Interviewer: A histidine on a target loop rests against two framework phenylalanines of our nanobody. The target is the molybdopterin synthase sulfur carrier subunit from Alkalicoccus urumqiensis, and both chains are numbered sequentially.

Target: MGRWDGLDRRSTGEESISPGRTGKRGAGRMKILFFAGLKDQTGTEEVVWEKDEATVGEVREYVLSLFPHAYTVKQAMAAVNEEFVQETDTVHADDTVAFLPPVSGG

Starting nanobody: QVQLQESGGGLVQAGGSLRLSCAGSGRISDIPGMAWFRQAPGKEREFVSSILWSAGVIVYRDSVKGRFTIARDNAANAVYLQMNSLKPEDTAVYYCAAKLFGENDLYWGQGTQVTVSS

A model of the two together, with the target as the first chain:
């Protein structure tokens, strides 16, 4: 699984096996970042979702509820904490989700 | 079927204020939120703000944060957009829009003109 471009690349070998620190549960906030054409469609660089956990697919649908015209999010690649992910992968509170639309536009 | 009607547009000097309203009728009980868009001549329609009352969330485009406020009047089935500190760049036709649960298409109002003179 590749990471989107960045100097602090991390492989899939991040070791976070310790029991989760849950002190931020219920107060945690997912950040959702928009790049390229998605930033233009939404008019903002980020939104925050106060949610304990959701699948990547659920995050995508949430974005469409907030920005009902932002149809390119359906085709955007998703990254969680700078690692590309699948629709069924889980996003937790305090994670950062980025949507990166295809670079070649129409 | 949903019908949306905008009102409250007009001409105002820079620095002034206007309040837009969007009233909904028809199958409005199936609407989870409403959004405001705007379109200046020769430009693409752009998102301004949305309120998603099903989730209790409000979003603004960055260029209007701190100046515009969206709010719902539950009793009137209406959404308002309070626009303060208006700039000439805010000149556009303002549209409200909504999407029913389970549908892909947006329902649009007919628009209300906002003109901000310098």
């Amino acid at each position: 699984m590749g990471r989107w471009d960045g100097l602090d690349r991390r492989s899939t070998g991040e070791e976070s096996i310790s029991p989760g620190r849950t002190g931020k549960r219920g107060a945690g906030r997912m950040k959702i970042l928009f790049f390229a054409g998605l930033k233009d469609q939404t008019g903002t660089e980020e939104v925050v979702w106060e949610k304990d956990e959701a699948t990547v697919g659920e995050v995508r649908e949430y974005v469409l509820s907030l920005f009902p015209h932002a149809y390119t999010v359906k085709q955007a690649m998703a990254a969680v904490n700078e690692e590309f992910v699948q629709e069924t992968d889980t996003v937790h509170a305090d994670d950062t989700v980025a949507f990166l639309p295809p670079v070649s536009g129409g | 079927q949903v019908q949306l009607q905008e009102s409250g547009g007009g001409l105002v000097q820079a620095g002034g204020s206007l309040r837009l309203s969007c009233a909904g009728s028809g199958r409005i009980s199936d609407i989870p939120g409403m959004a405001w868009f705007r379109q200046a001549p020769g430009k693409e329609r752009e998102f301004v703000s949305s309120i998603l009352w099903s989730a209790g969330v409000i979003v603004y485009r960055d260029s209007v944060k701190g100046r515009f406020t969206i709010a719902r009047d539950n009793a009137a089935n209406a959404v308002y957009l309070q626009m303060n500190s208006l700039k000439p760049e805010d000149t556009a036709v303002y549209y409200c829009a909504a999407k029913l649960f389970g549908e892909n298409d947006l329902y649009w109002g007919q628009g209300t003109q906002v003109t901000v003179s310098s």

What holds them together?

Designer: All the complexes are models, and every binding outcome is a prediction drawn from them. That histidine, H69, meets nanobody F37 and F47, while L106 in CDR3 lies against target P68. In CDR2, L52, V57 and V59 cover target S65, L66 and F67, and S50 hydrogen-bonds to the L66 backbone. Framework R61 and D62 meet the target's G43 and T44 loop.

Interviewer: The first step changes the nanobody with S50->G, V59->G, N104->D and L106->V. What happens?

Designer: Predicted affinity is lower, with no reliable pose. The glycines remove a hydroxyl and the nonpolar cover for target L66 and F67, and valine has less reach toward P68. N104, in CDR3, only grazes target K74 beforehand. No single substitution can be blamed.

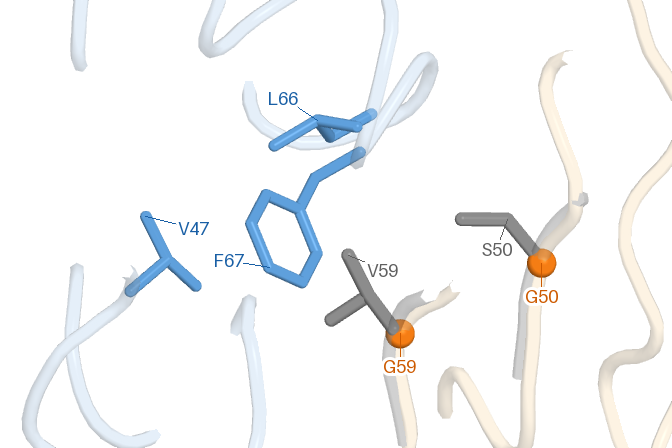
V59->G and S50->G overlaid on the earlier pose near target V47, L66 and F67, with old side chains gray, new ones orange and target residues blue. Here and below, any dashes link polar atoms that lie close in one sampled model; the description keeps to bonds found in a majority of the models.

Interviewer: What about S50->A, K99->L, N104->H and L106->F?

Designer: This comes out behind the starting design in the prediction, and its placement is uncertain. Alanine cannot make the serine's hydrogen bond, CDR3 loses a lysine that brushes target L64, and a bulky ring replaces the leucine against P68.

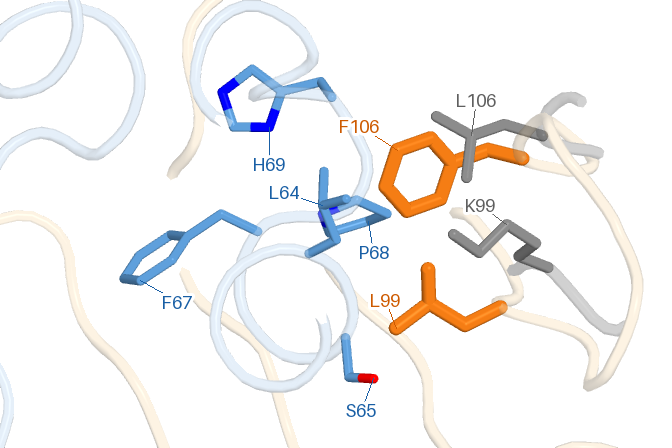
L106->F and K99->L overlaid on the earlier pose near target L64, P68 and H69.

Interviewer: And S50->A with V57->T, N104->S and L106->I?

Designer: It is expected to be a weaker binder than the start, without a dependable pose. The hydroxyl at 50 is gone again, and threonine brings polarity where V57 touches target L66. Either may hurt, as may the CDR3 changes.

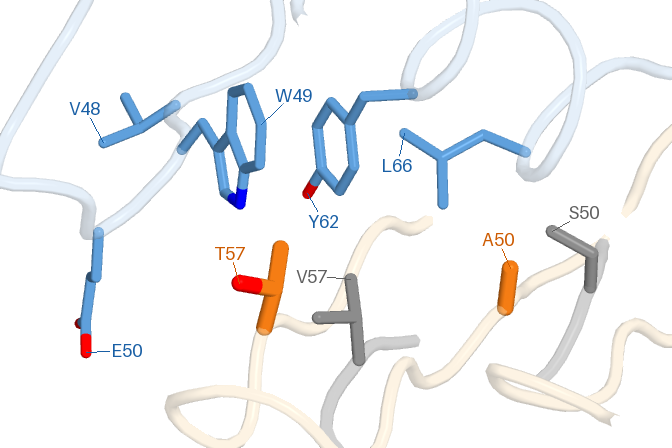
V57->T and S50->A near target Y62 and L66.

Interviewer: Next come S50->L, L52->S, V57->I and N104->S.

Designer: The predicted effect is negative, and the model settles on no pose. Leucine puts nonpolar bulk where serine bonds to the target backbone, while shrinking L52 probably uncovers target S65. The starting design stays.

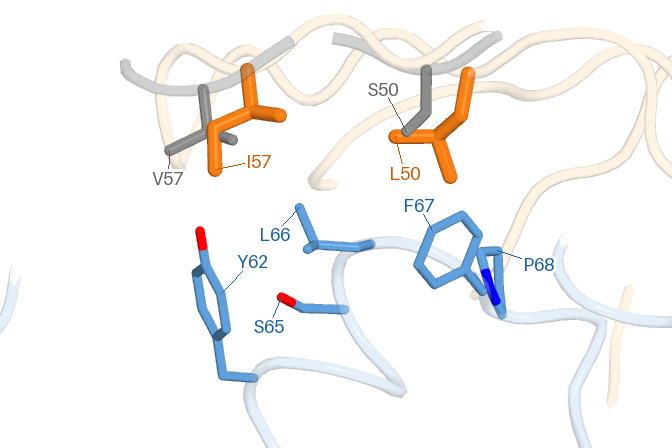
V57->I and S50->L near target S65, L66 and F67.

Interviewer: What do G33->V and S54->R do?

Designer: Predicted affinity is much higher, and this becomes the best design so far. In CDR1, G33 has no stable contact, whereas valine just reaches target S65. Nanobody K99 also now rests against target P68. Position 54, in CDR2, makes no lasting contact either way. Valine might stiffen the loop or support its neighbors, but the credit belongs to the pair.

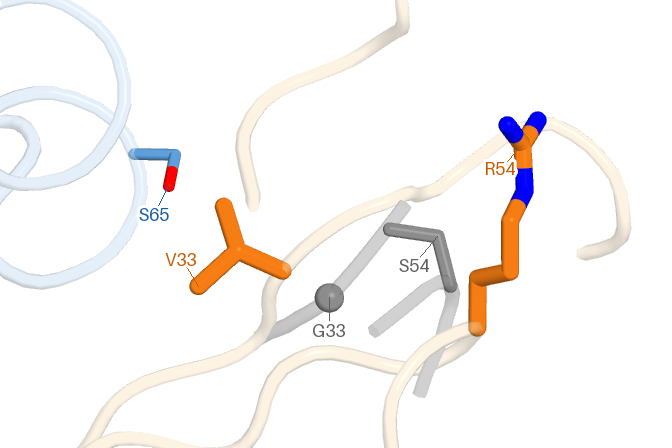
G33->V and S54->R with target S65.

Interviewer: Building on that, L106->F alone?

Designer: It falls far behind in the prediction, with no trustworthy pose. L106 now lies against both target P68 and H69. A rigid aromatic ring is presumably the wrong shape for that space, despite being nonpolar.

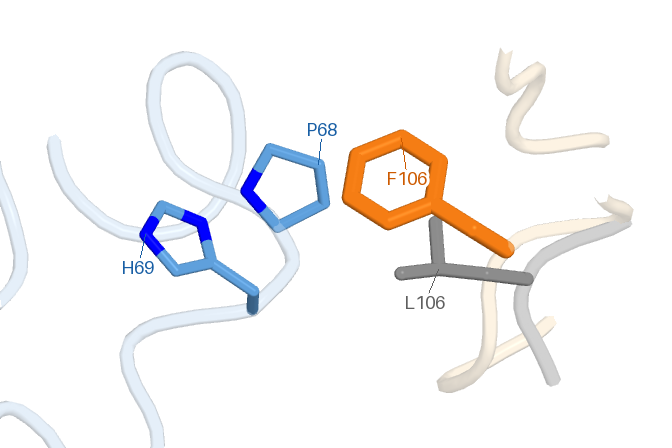
L106->F overlaid on the earlier pose beside target P68 and H69.

Interviewer: How about V33->F and L52->F?

Designer: That is expected to be a much weaker binder, and its pose is unresolved. V33 skims target S65, and L52 covers S65 and L66. Two rings at the same helix end could crowd it.

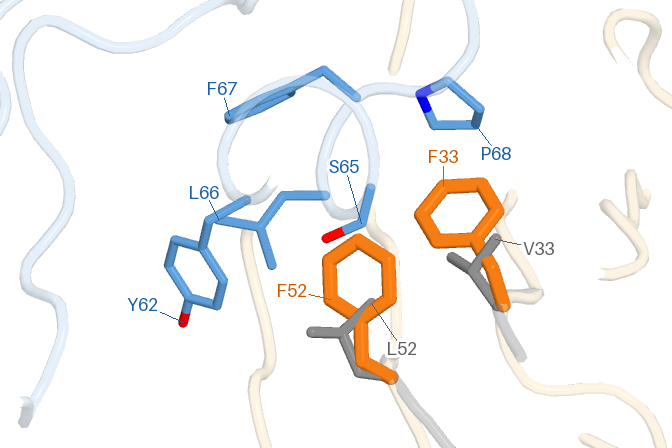
L52->F and V33->F overlaid on the earlier pose near target S65, L66 and P68.

Interviewer: And V33->F with S50->D?

Designer: The predicted effect is strongly negative, leaving no credible pose. Serine can donate a hydrogen bond to target L66's backbone, whereas charged aspartate cannot and is costly to bury. The ring near target S65 may also contribute.

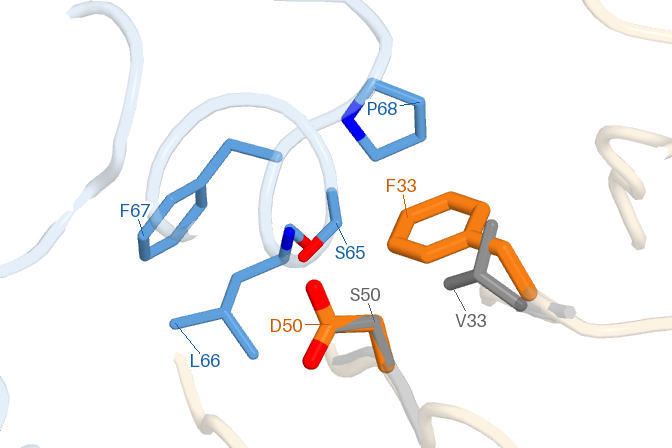
V33->F and S50->D overlaid on the earlier pose near target S65 and L66.

Interviewer: What does L106->T give?

Designer: Predicted affinity is far lower, and the placement is unclear. Threonine is shorter and more polar, so it probably covers target P68 and H69 poorly. Together with the phenylalanine result, this suggests leucine's size and shape both count.

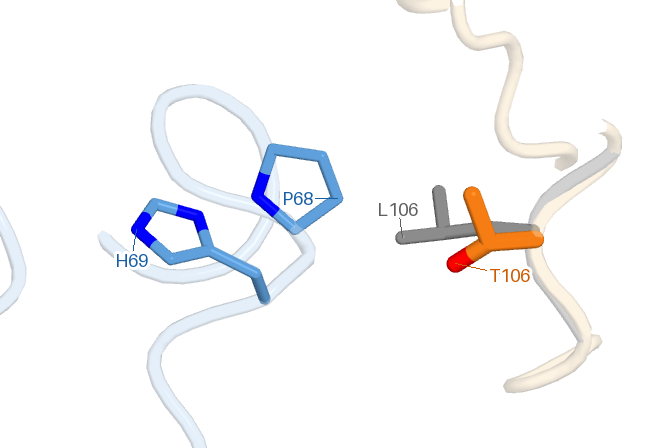
L106->T overlaid on the earlier pose beside target P68 and H69.

Interviewer: Now I58->K, in CDR2.

Designer: It comes out ahead in the prediction and becomes the best design so far. Neither residue holds a contact with the target, so the interface doesn't explain the gain.

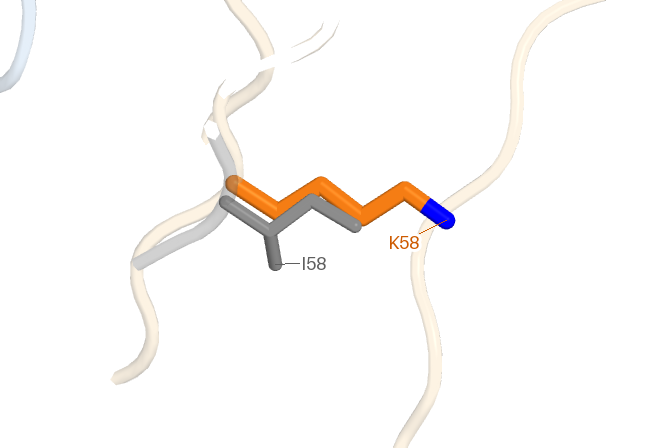
I58->K, with no target residue close enough to draw.

Interviewer: With that kept, what about K99->R and N104->D?

Designer: The predicted effect is negative, so the pair is dropped. Yet R99 keeps the lysine's contact with target P68 and adds hydrogen bonds to the L64 and P68 backbones. D104 forms a salt bridge with target K74, where asparagine has no steady partner. These contacts don't explain the loss, though polar groups generally pay a price for shedding water.

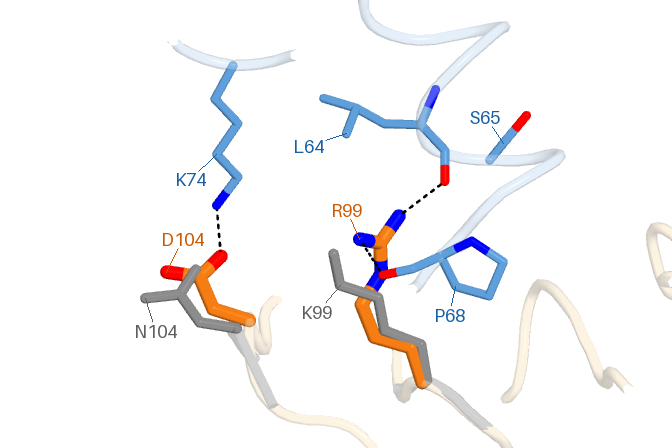
K99->R and N104->D near target L64, P68 and K74, with the old binder overlaid on the new pose.

Interviewer: And K99->L by itself?

Designer: It is expected to be a far weaker binder, with no convincing pose. Lysine lies along target P68. Leucine is shorter, branched and uncharged, so the position may need reach, a polar tip or both.

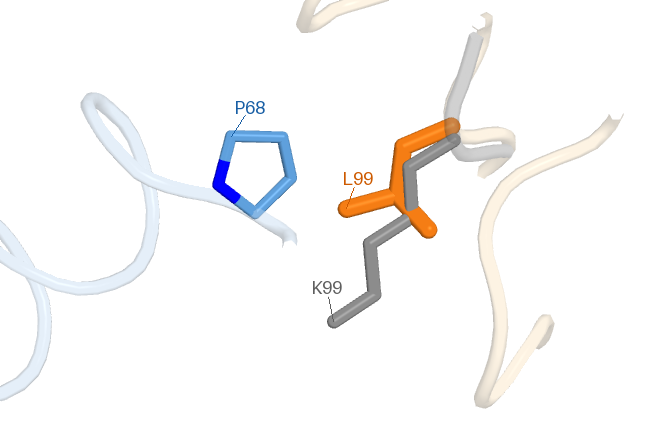
K99->L overlaid on the earlier pose beside target P68.

Interviewer: What about I28->T in CDR1?

Designer: Predicted affinity is essentially unchanged. Neither side chain engages the target, which fits the indifference, and I28 stays.

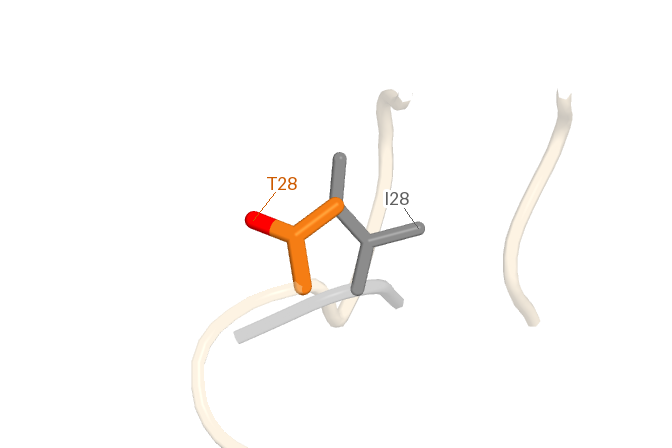
I28->T, with no target residue within drawing range.

Interviewer: And nearby, D30->S?

Designer: It comes out about level in the prediction. The pose shifts, but neither aspartate nor serine keeps a target contact. The best design so far retains D30.

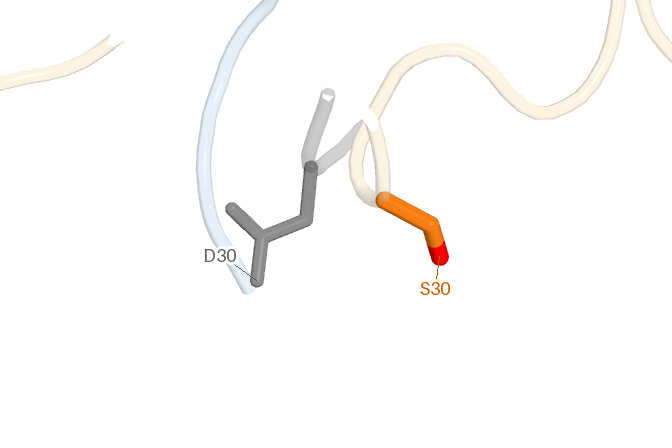
D30->S, with the old binder overlaid on the new pose and no target residue near enough to draw.

Interviewer: This step combines P32->K, K99->R, L100->F and N104->D.

Designer: It is expected to be a stronger binder, and all four carry forward. R99 still lies against target P68, and now hydrogen-bonds to its backbone and to Y71. The backbone of D104 also bonds to target Y71. In CDR1, K32 grazes target S65, which proline does not, while position 100 in CDR3 stays out of contact. Nanobody D62 and K65 lose hydrogen bonds to target E45 and T44 respectively, but D62 also escapes E45's like charge.

Since R99 and D104 fall behind as a pair in the earlier prediction, the substitutions at 32, 100 or both seem to matter, perhaps by turning CDR3 toward Y71.

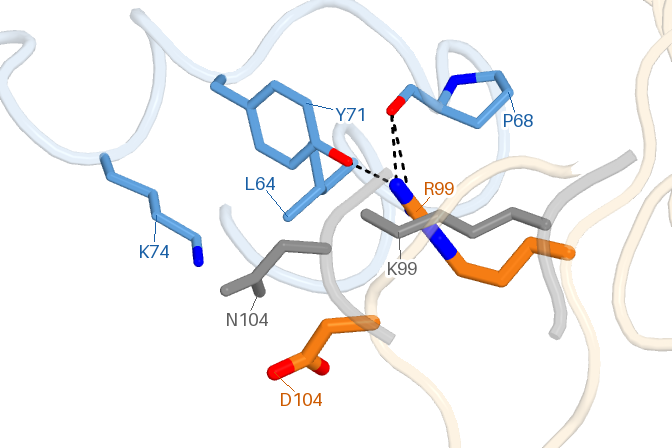
K99->R and N104->D near target L64, P68, Y71 and K74.

Interviewer: From there, K32->R, S50->F, L52->Q and D104->E?

Designer: Predicted affinity is much lower, and no pose is dependable. A ring replaces the serine bonded to target L66, and polar glutamine replaces the leucine covering S65 and L66. These look more disruptive than the like-for-like changes near target S65 and Y71, but none is isolated.

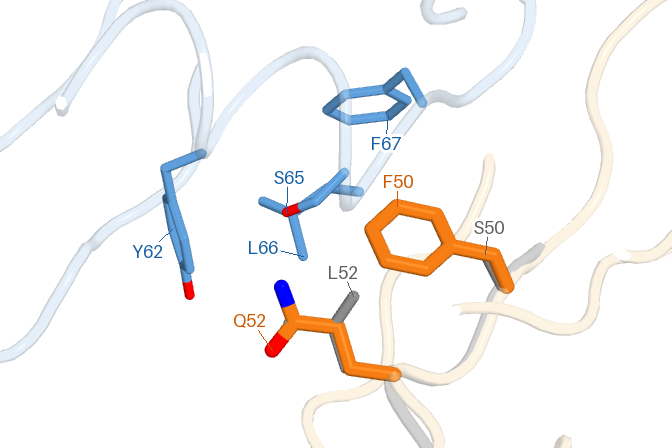
S50->F and L52->Q overlaid on the earlier pose near target S65, L66 and F67.

Interviewer: What about S50->I, V57->F, V59->I and R99->H?

Designer: The variant lands far behind in the prediction, without a clear pose. Three CDR2 side chains grow around target L66, including V57, which only brushes it and Y62. The hydroxyl at 50 disappears, and histidine probably cannot span target P68 and Y71 as arginine does.

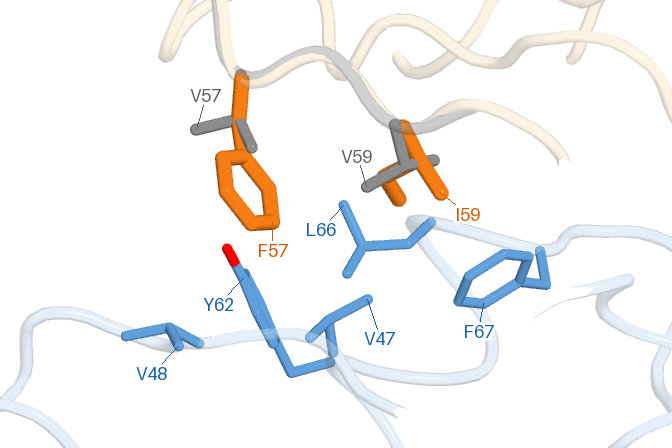
V59->I and V57->F overlaid on the earlier pose near target Y62, L66 and F67.

Interviewer: And L52->F on its own?

Designer: The predicted effect is sharply negative, with the placement again in doubt. Leucine fits against target S65 and L66, and a flat, larger ring apparently doesn't. This could also account for the earlier loss alongside V33->F.

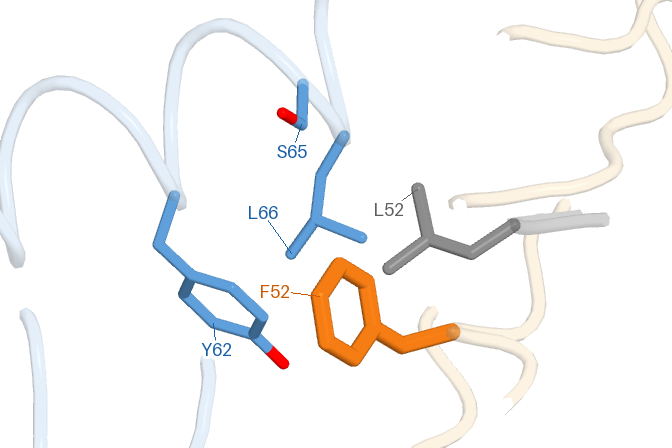
L52->F near target Y62, S65 and L66.

Interviewer: How does V59->I fare?

Designer: Predicted affinity is lower, so valine stays. Isoleucine keeps the contacts with target L66 and F67 and adds V47, but nanobody R99 loses its hydrogen bond to target Y71. The extra carbon may nudge the binder enough to disturb the other side of the interface.

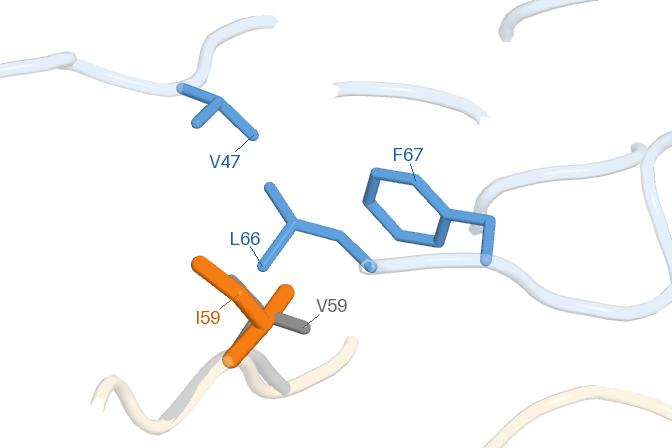
V59->I near target V47, L66 and F67.

Interviewer: Which design is best overall?

Designer: The one carrying P32->K, G33->V, S54->R, I58->K, K99->R, L100->F and N104->D. It is expected to be a much stronger binder than the start, with a confidently modeled interface.

Final nanobody: QVQLQESGGGLVQAGGSLRLSCAGSGRISDIKVMAWFRQAPGKEREFVSSILWRAGVKVYRDSVKGRFTIARDNAANAVYLQMNSLKPEDTAVYYCAARFFGEDDLYWGQGTQVTVSS

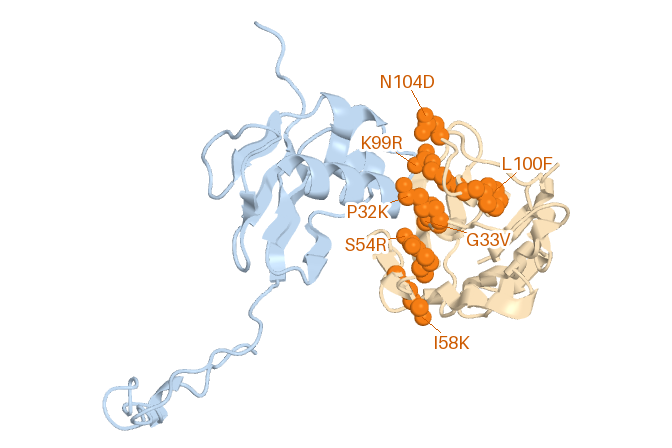
The whole final complex, target pale blue and binder pale orange, with side chains that differ from the start as orange spheres.

Interviewer: So what does this target want from a binder?

Designer: The predictions favor closely fitted nonpolar cover for the target stretch from S65 to H69. That means L52 on S65 and L66, V59 on L66 and F67, V33 on P68, and L106 on P68 and H69. Framework F47 and F37 meet target F67 and H69, while R61 and D62 hold the G43 and T44 loop, though no step varies those four.

They also favor a small hydrogen-bond donor at nanobody position 50 for target L66's backbone, although serine is only ever replaced alongside other substitutions. Position 99 suits a long, basic side chain along target P68. Arginine there and the D104 backbone both reach target Y71, but that pair is favored only with K32 and F100 present.

The predictions argue against phenylalanine at nanobody positions 52 or 106, threonine at 106, leucine at 99 and even one extra carbon at 59. Adding contacts is not enough, because this surface seems to reward an exact fit.